The target is UPF0234 protein NCTC9426_01474, from Moraxellaceae, and the binder is a 66-residue miniprotein.

Target sequence: MPSFDIVSELNVQEVRNAIGNTDKEIATRFDFKGSVITVELNDKAKTVTITCDNELQADNVYAIFEKQLIKRGVDLQSLDPQGKAQSGKHTKQVINLKDGLDSDTAKKISKAIKESDLKVSASIQGDKIRVSDKKKDNLQACMAFLKEKSFGVPLQFNNFKD

Starting binder sequence: SEEARRAKKRFERALYLFELALATGDFGDDNYYDFGYYSYDGMSDFEILLRYLQRNYRIYQNALRQ

Structure prediction before any mutation:
Amino acid sequence: MPSFDIVSELNVQEVRNAIGNTDKEIATRFDFKGSVITVELNDKAKTVTITCDNELQADNVYAIFEKQLIKRGVDLQSLDPQGKAQSGKHTKQVINLKDGLDSDTAKKISKAIKESDLKVSASIQGDKIRVSDKKKDNLQACMAFLKEKSFGVPLQFNNFKD
Amino acid sequence: SEEARRAKKRFERALYLFELALATGDFGDDNYYDFGYYSYDGMSDFEILLRYLQRNYRIYQNALRQ
């Protein structure tokens, strides 16, 4: 029976690549000249930390980082920026990275599918949702429906079966 | 609704990023172009940011209809 899975998986390597591109852009920008700016990924903690001289720089670096993520196909819904903090002479901003589909979000997605006119079968299976139907056209409609909604985390569709 | 509020915020952020790129001329300009991954279909920065803006606009409009 045709099926696919709904997941919310963070591609940490693409985040690391976006940071590399962010670093390159910072190095070319005149408005950052003379500043020591770092953008550091902690893969274990699932955080990105911006360290710079002031809050305006933090905002500008964050915007560059967002642009680079978009270019690499990483959805900005993965970002959970915290408040800016002072650390000595520096400004720090921690960005939590969302990874995985939690139980509450999976329930919201399943409910949205059930309340729709899509007529597909959705089953929560741990950290993913399996959607199945006899007709591929109904699966395509389900993906289109989900792409036009927001559940607070990015969604990917994979494991397509006939 | 909460969904509409989230979608509005994301749309506004997408618009800000697009406008910032317009103001700086950062639309796939070779001056900012380094080795790295290109988009899957070779889209320019203009197309990538515009499509991102359009997608978030549709999500916001859809949330308002509910």

Every structure and every verdict on binding below is computed; no experiment stands behind any of them.

What happens when the parent sequence, here the starting binder, takes D45Q/Q66E? The mutant ranks worse, and the parent stays as it is. Asp45, on the binder's helix 2, lies against the target's Lys71 and forms a salt bridge with it; Gln45 keeps the contact but loses the ionic pair. At the chain end, Gln66 trades a hydrogen bond to the target's Lys149 for a salt bridge as Glu66. One charge pair goes and another comes, while the whole pose shifts, so the contacts don't settle which swap costs more.

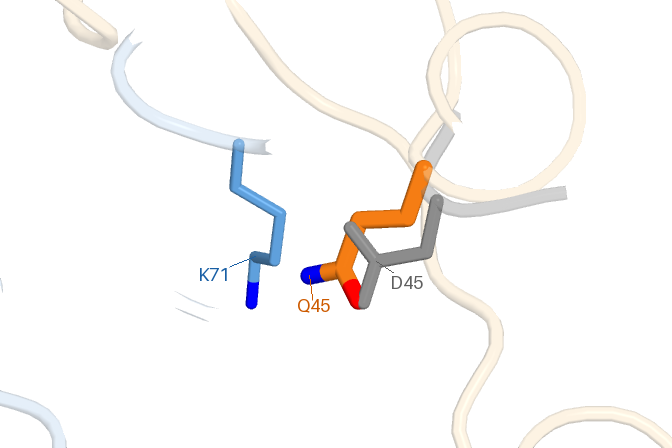
Close-up of the binder's D45Q swap beside the target's Lys71, with the old side chain in gray, the new one in orange and the target in blue. In every panel, a dashed line is a polar contact in that particular model; the text counts only contacts that most of the models share.

How does the parent fare with R13D/Y52L/R55I? Computed binding goes down sharply, and the model no longer settles on a dependable interface. In the parent, Arg13 on helix 1 pairs with the target's Glu66, while on helix 2 Tyr52 rests against Ile70 and Leu76 and Arg55 forms a salt bridge with Asp75. R13D sets a negative charge where the target is already negative, which probably hurts, but the three swaps can't be separated.

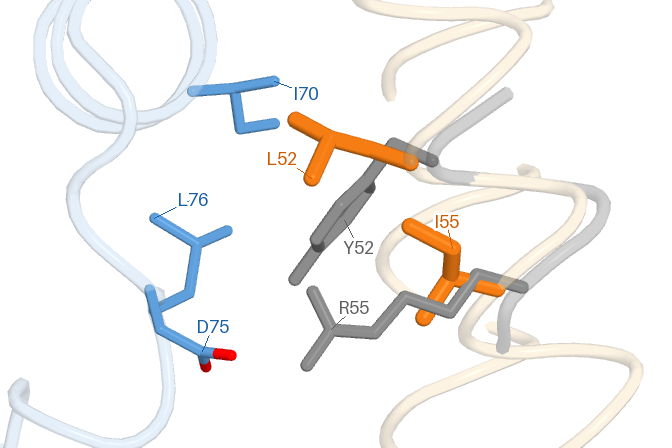
Close-up of Y52L and R55I, laid onto the parent's pose, with the target's Ile70, Asp75 and Leu76.

Does L17F/I59L/Q66H, a set with two greasy-for-greasy swaps, suit the site? The modelled interface deteriorates badly, and no trustworthy placement emerges. Leu17 on helix 1 touches the target's Ala63 and Glu66 in the parent, Ile59 on helix 2 sits against Glu148, and Gln66 hydrogen-bonds to Lys149. Phe17 and Leu59 both stay hydrophobic, so a loss of greasy character can't be the explanation at those positions. Nothing in the contacts says which swap is at fault.

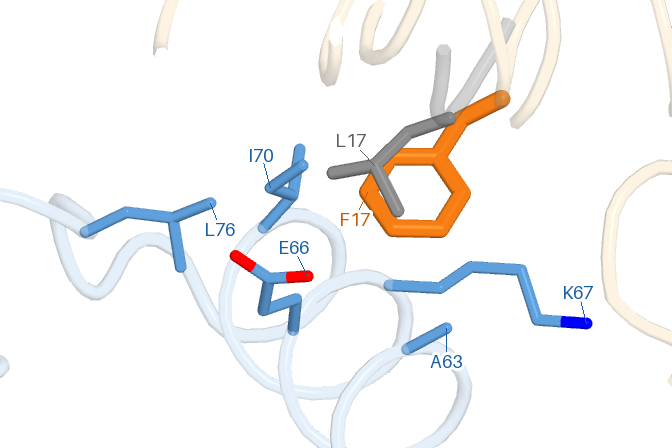
Close-up of L17F with the target's Ala63, Glu66, Lys67, Ile70 and Leu76.

What does D45Y/R58K/I59V do, with all three swaps on helix 2? The mutant ranks worse. Tyr45 reaches the target's Lys67 and Lys71, but the salt bridge Asp45 made with Lys71 is gone. Lys58 keeps the salt bridge that Arg58 makes with Glu148, and the shorter Val59 still touches that same glutamate. The pose moves, and Ile48 loses its contact with Lys71. The missing negative charge at 45 may contribute, though the swaps arrive together.

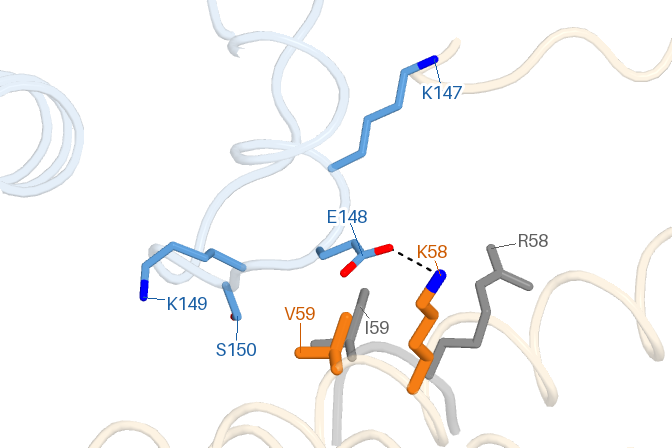
Close-up of I59V and R58K with the target's Lys147, Glu148, Lys149 and Ser150.

Can the parent take L17H/D45E? Predicted affinity is essentially unchanged, so the parent sequence stays. His17 touches the target's Ala63, Glu66, Lys67 and Ile70 and gains a hydrogen bond to Glu66, while Glu45 keeps both the contact and the salt bridge with Lys71. Tyr52 also picks up a hydrogen bond to the backbone of Leu76 as the pose shifts. Glutamate carries the same charge as aspartate, which likely explains why the Lys71 pairing survives. The extra contacts bring no predicted gain.

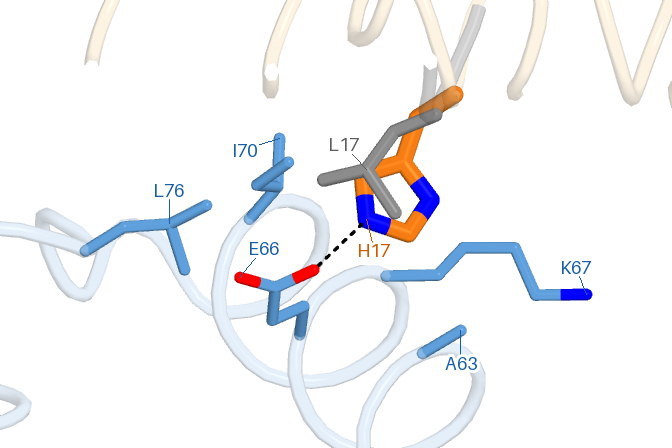
Close-up of L17H with the target's Ala63, Glu66, Lys67, Ile70 and Leu76.

And R13Y/D45N/R55H? This combination is predicted to weaken binding severely, with no reliable interface left to inspect. In the parent, all three residues form salt bridges: Arg13 with the target's Glu66, Asp45 with Lys71, and Arg55 with Asp75. Tyr13 and Asn45 are uncharged, and His55 is at best a weaker positive charge, so the set probably strips away much of the ionic pairing. How much each loss matters stays open.

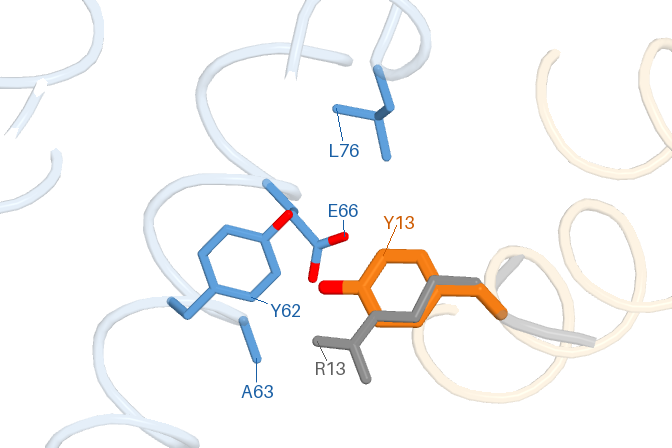
Close-up of R13Y, laid onto the parent's pose, with the target's Tyr62, Ala63, Glu66 and Leu76.

Next comes E3K/R10Q/I48F: how does it compare with the parent? It ranks far worse, and the modelled complex loses its definition. Glu3, near the start of helix 1, forms a salt bridge with the target's Lys149; Arg10 lies along Gln77; Ile48 on helix 2 touches Ile70 and Lys71. E3K places a positive charge where it would face a lysine, a likely source of repulsion, but the other two swaps could share the blame.

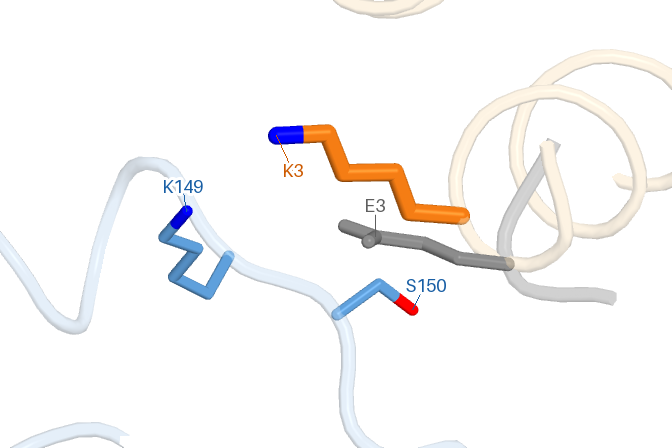
Close-up of E3K with the target's Lys149 and Ser150.

What if E3Y/Y37E/Y52T is tried on that same parent? Computed binding falls steeply, again without a dependable pose. Tyr3 can't supply the negative charge that Glu3 offers the target's Lys149. Tyr37, in a loop, has only a marginal contact with Arg72 to begin with. Tyr52 rests on Ile70 and Leu76, and threonine is much smaller there. Losing that bulk is a plausible cause, not a proven one.

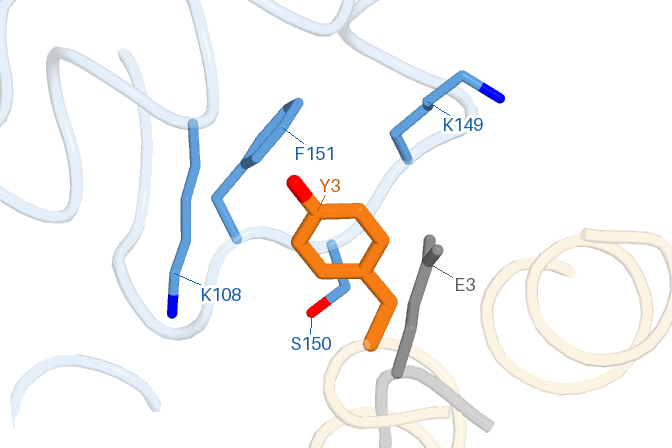
Close-up of E3Y with the target's Lys108, Lys149, Ser150 and Phe151.

Would R13L/R58N, which removes two arginines, be accepted? Predicted affinity is far lower, and the interface isn't modelled with confidence. Both arginines pair with acids on the target: Arg13 with Glu66 from helix 1, and Arg58 with Glu148 from helix 2. Neither leucine nor asparagine carries a charge, so both salt bridges should be lost. That fits the result, without showing which arginine counts for more.

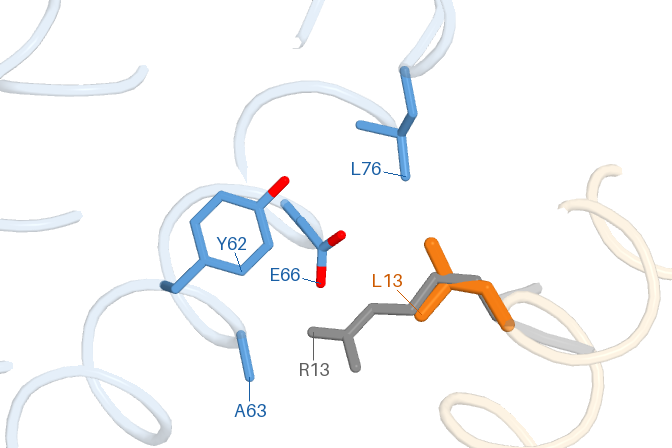
Close-up of R13L with the target's Tyr62, Ala63, Glu66 and Leu76.

How about A4V/D34G/N56K, three positions with no steady contact to the target? The mutant is predicted to strengthen binding by a large margin, and all three swaps carry forward into the parent sequence. Val4 on helix 1 and Gly34 in a loop still don't touch the target. Lys56, on helix 2, now forms a salt bridge with Asp75. Tyr52 also contacts Asp75 and hydrogen-bonds to the backbone of Leu76, while Arg10 comes near the like-charged Lys98. The new charge pair is a reasonable explanation, but Val4 and Gly34 may help in ways the contacts don't reveal.

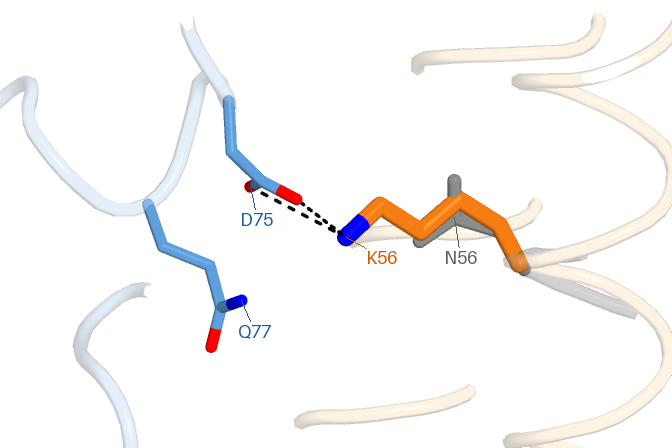
Close-up of N56K with the target's Asp75 and Gln77.

With that parent in place, what does E3D/L49D do? It ranks far worse, and no settled interface remains. Asp3 keeps the negative charge of Glu3 on a shorter side chain. Leu49, on helix 2, touches the target's Lys67 and Ile70 in the parent, and Asp49 puts a charge against that isoleucine. Burying a charge beside a greasy residue is probably costly, though E3D can't be cleared.

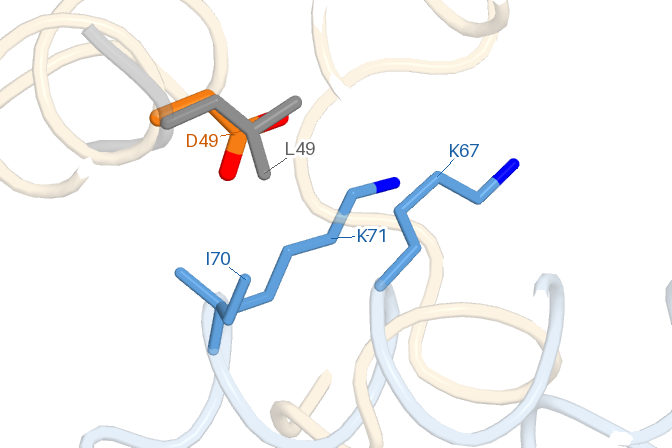
Close-up of L49D, laid onto the parent's pose, with the target's Lys67, Ile70 and Lys71.

Does D26K/K56S/N62Y help or hurt? Computed binding goes down, so Lys56 stays in the parent. Asp26, a loop residue, pairs with the target's Lys67 despite sitting near the like-charged Glu25; Lys26 holds no steady contact. Ser56 drops the salt bridge to Asp75, although Arg10 now pairs with that aspartate. Tyr62 touches Glu148 and Lys149, replacing the hydrogen bond Asn62 makes to the backbone of Glu148. Two lost charge pairs may outweigh the one gained.

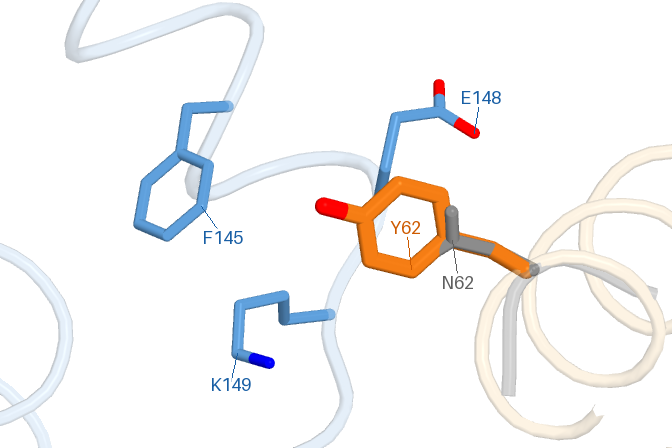
Close-up of N62Y with the target's Phe145, Glu148 and Lys149.

What follows from L49F/L50R on helix 2? The modelled interface improves, and both swaps join the parent sequence. Phe49 keeps the contacts with the target's Lys67 and Ile70 and adds Lys71, while Arg50 touches nothing steadily. Leu20 gains contact with Lys67, and Arg10 hydrogen-bonds to Ser150. There are losses too: Asp45 no longer forms its salt bridge with Lys71, Ile48 leaves Ile70, and Arg6 gives up its hydrogen bond to the backbone of Ser150. The broader aromatic ring likely helps, but Arg50's share is unknown.

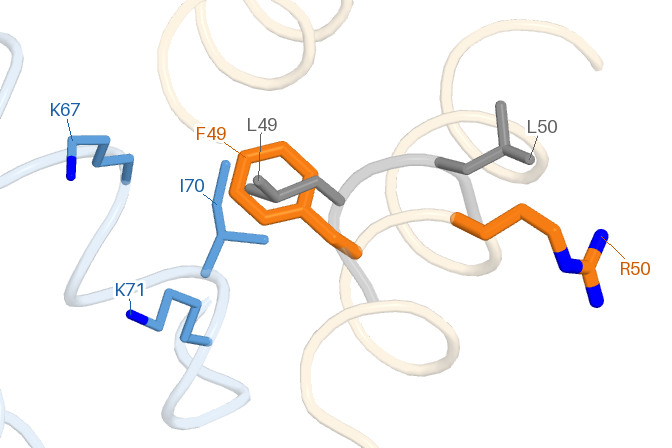
Close-up of L49F and L50R with the target's Lys67, Ile70 and Lys71.

Can the new parent do without its ring at 49, in F35K/F49A? Predicted affinity drops heavily, and the pose becomes unreliable. Phe49 covers the target's Lys67, Ile70 and Lys71, and alanine is too small to cover as much. Phe35, in a loop, has no steady contact with the target, so the contacts give no reason for K35 to matter, yet its effect can't be excluded.

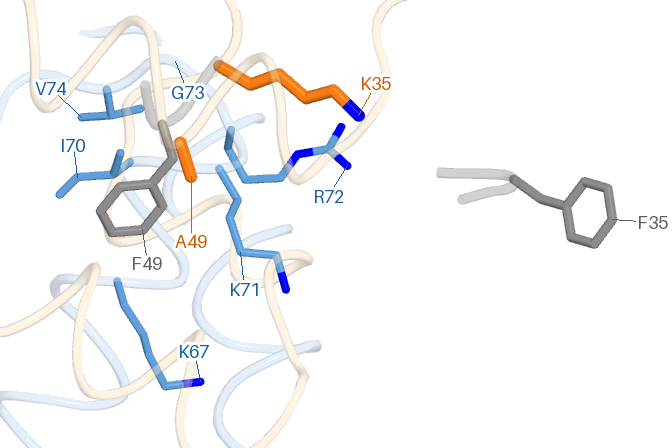
Close-up of F49A and F35K, laid onto the parent's pose, with the target's Lys67, Ile70, Lys71, Arg72, Gly73 and Val74.

Is Arg10 replaceable, as R10Q/N31Y asks? The mutant ranks level with the parent, which is kept. Gln10 still lies against the target's Gln77 and hydrogen-bonds to Ser150, giving up only the hydrogen bond to Gln77. Tyr31, in a loop, makes no steady contact. Arg6 gains hydrogen bonds to Ser150 and touches Phe151, while Ile48 leaves Lys71. Both side chains at 10 are polar, which probably lets glutamine stand in.

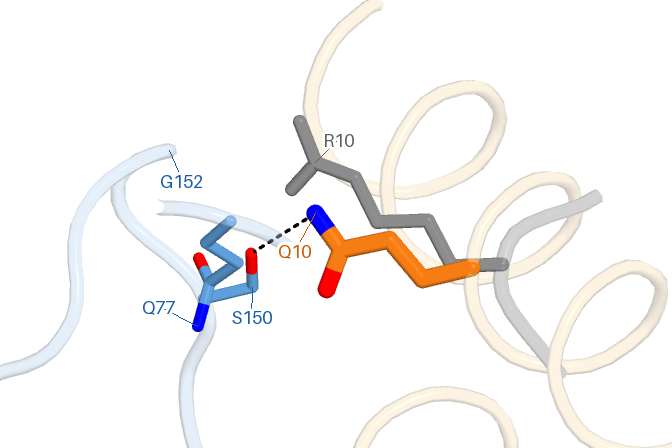
Close-up of R10Q with the target's Gln77, Ser150 and Gly152.

Finally, what becomes of L17R/I48L? Binding is predicted to weaken drastically, with no dependable interface. Leu17 touches the target's Ala63, Glu66 and Ile70 in the parent, and Ile48 touches Lys71. Leucine at 48 is a mild change, whereas Arg17 brings a long, charged chain to a partly greasy spot. That makes Arg17 the likelier problem, though not a demonstrated one.

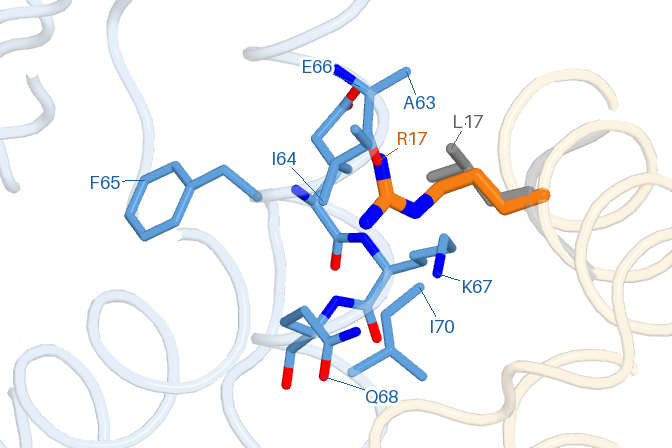
Close-up of L17R, laid onto the parent's pose, with the target's Ala63, Ile64, Phe65, Glu66, Lys67, Gln68 and Ile70.

Which sequence ranks best overall? It is the parent carrying A4V/D34G/L49F/L50R/N56K, predicted to bind far better than the starting binder.

Final binder sequence: SEEVRRAKKRFERALYLFELALATGDFGDDNYYGFGYYSYDGMSDFEIFRRYLQRKYRIYQNALRQ

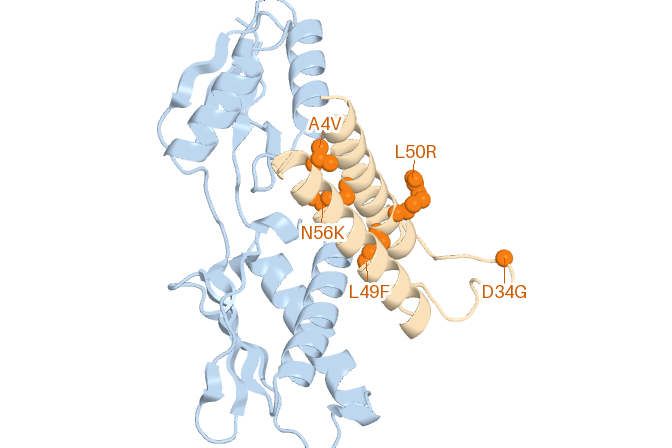
The whole final complex, with the target in pale blue, the binder in pale orange and the side chains that differ from the start as orange spheres.

So what does this target want from a binder? The predictions favor a greasy center ringed by matched charges. Around the target's Ala63, Lys67, Ile70 and Lys71, position 49 favors a large hydrophobic side chain: phenylalanine arrives with a gain, while the sets containing aspartate or alanine collapse. Leu17 and Tyr52 serve the same area. Histidine at 17 is tolerated, but the sets with phenylalanine or arginine there fail, as do those with leucine or threonine at 52.

Around that center, the predictions favor positive charge facing the target's acids: Arg13 toward Glu66, and Arg55 and Lys56 toward Asp75. Every set that removes one of these ranks worse, though never as a single swap. Asp26 suits Lys67 and Lys71. An acid at 45 also looks sensible, yet the best design loses that residue's salt bridge and still improves, so it seems helpful rather than essential. Arg10 can become glutamine in the later parent.

At the far end, Ile59 and Asn62 meet Glu148. Glu3 is harder to read: every set that changes it fails, but it has no listed contact in the final interface. What the predictions advise against is reversing charges opposite Glu66 or Lys67, and shrinking or charging position 49.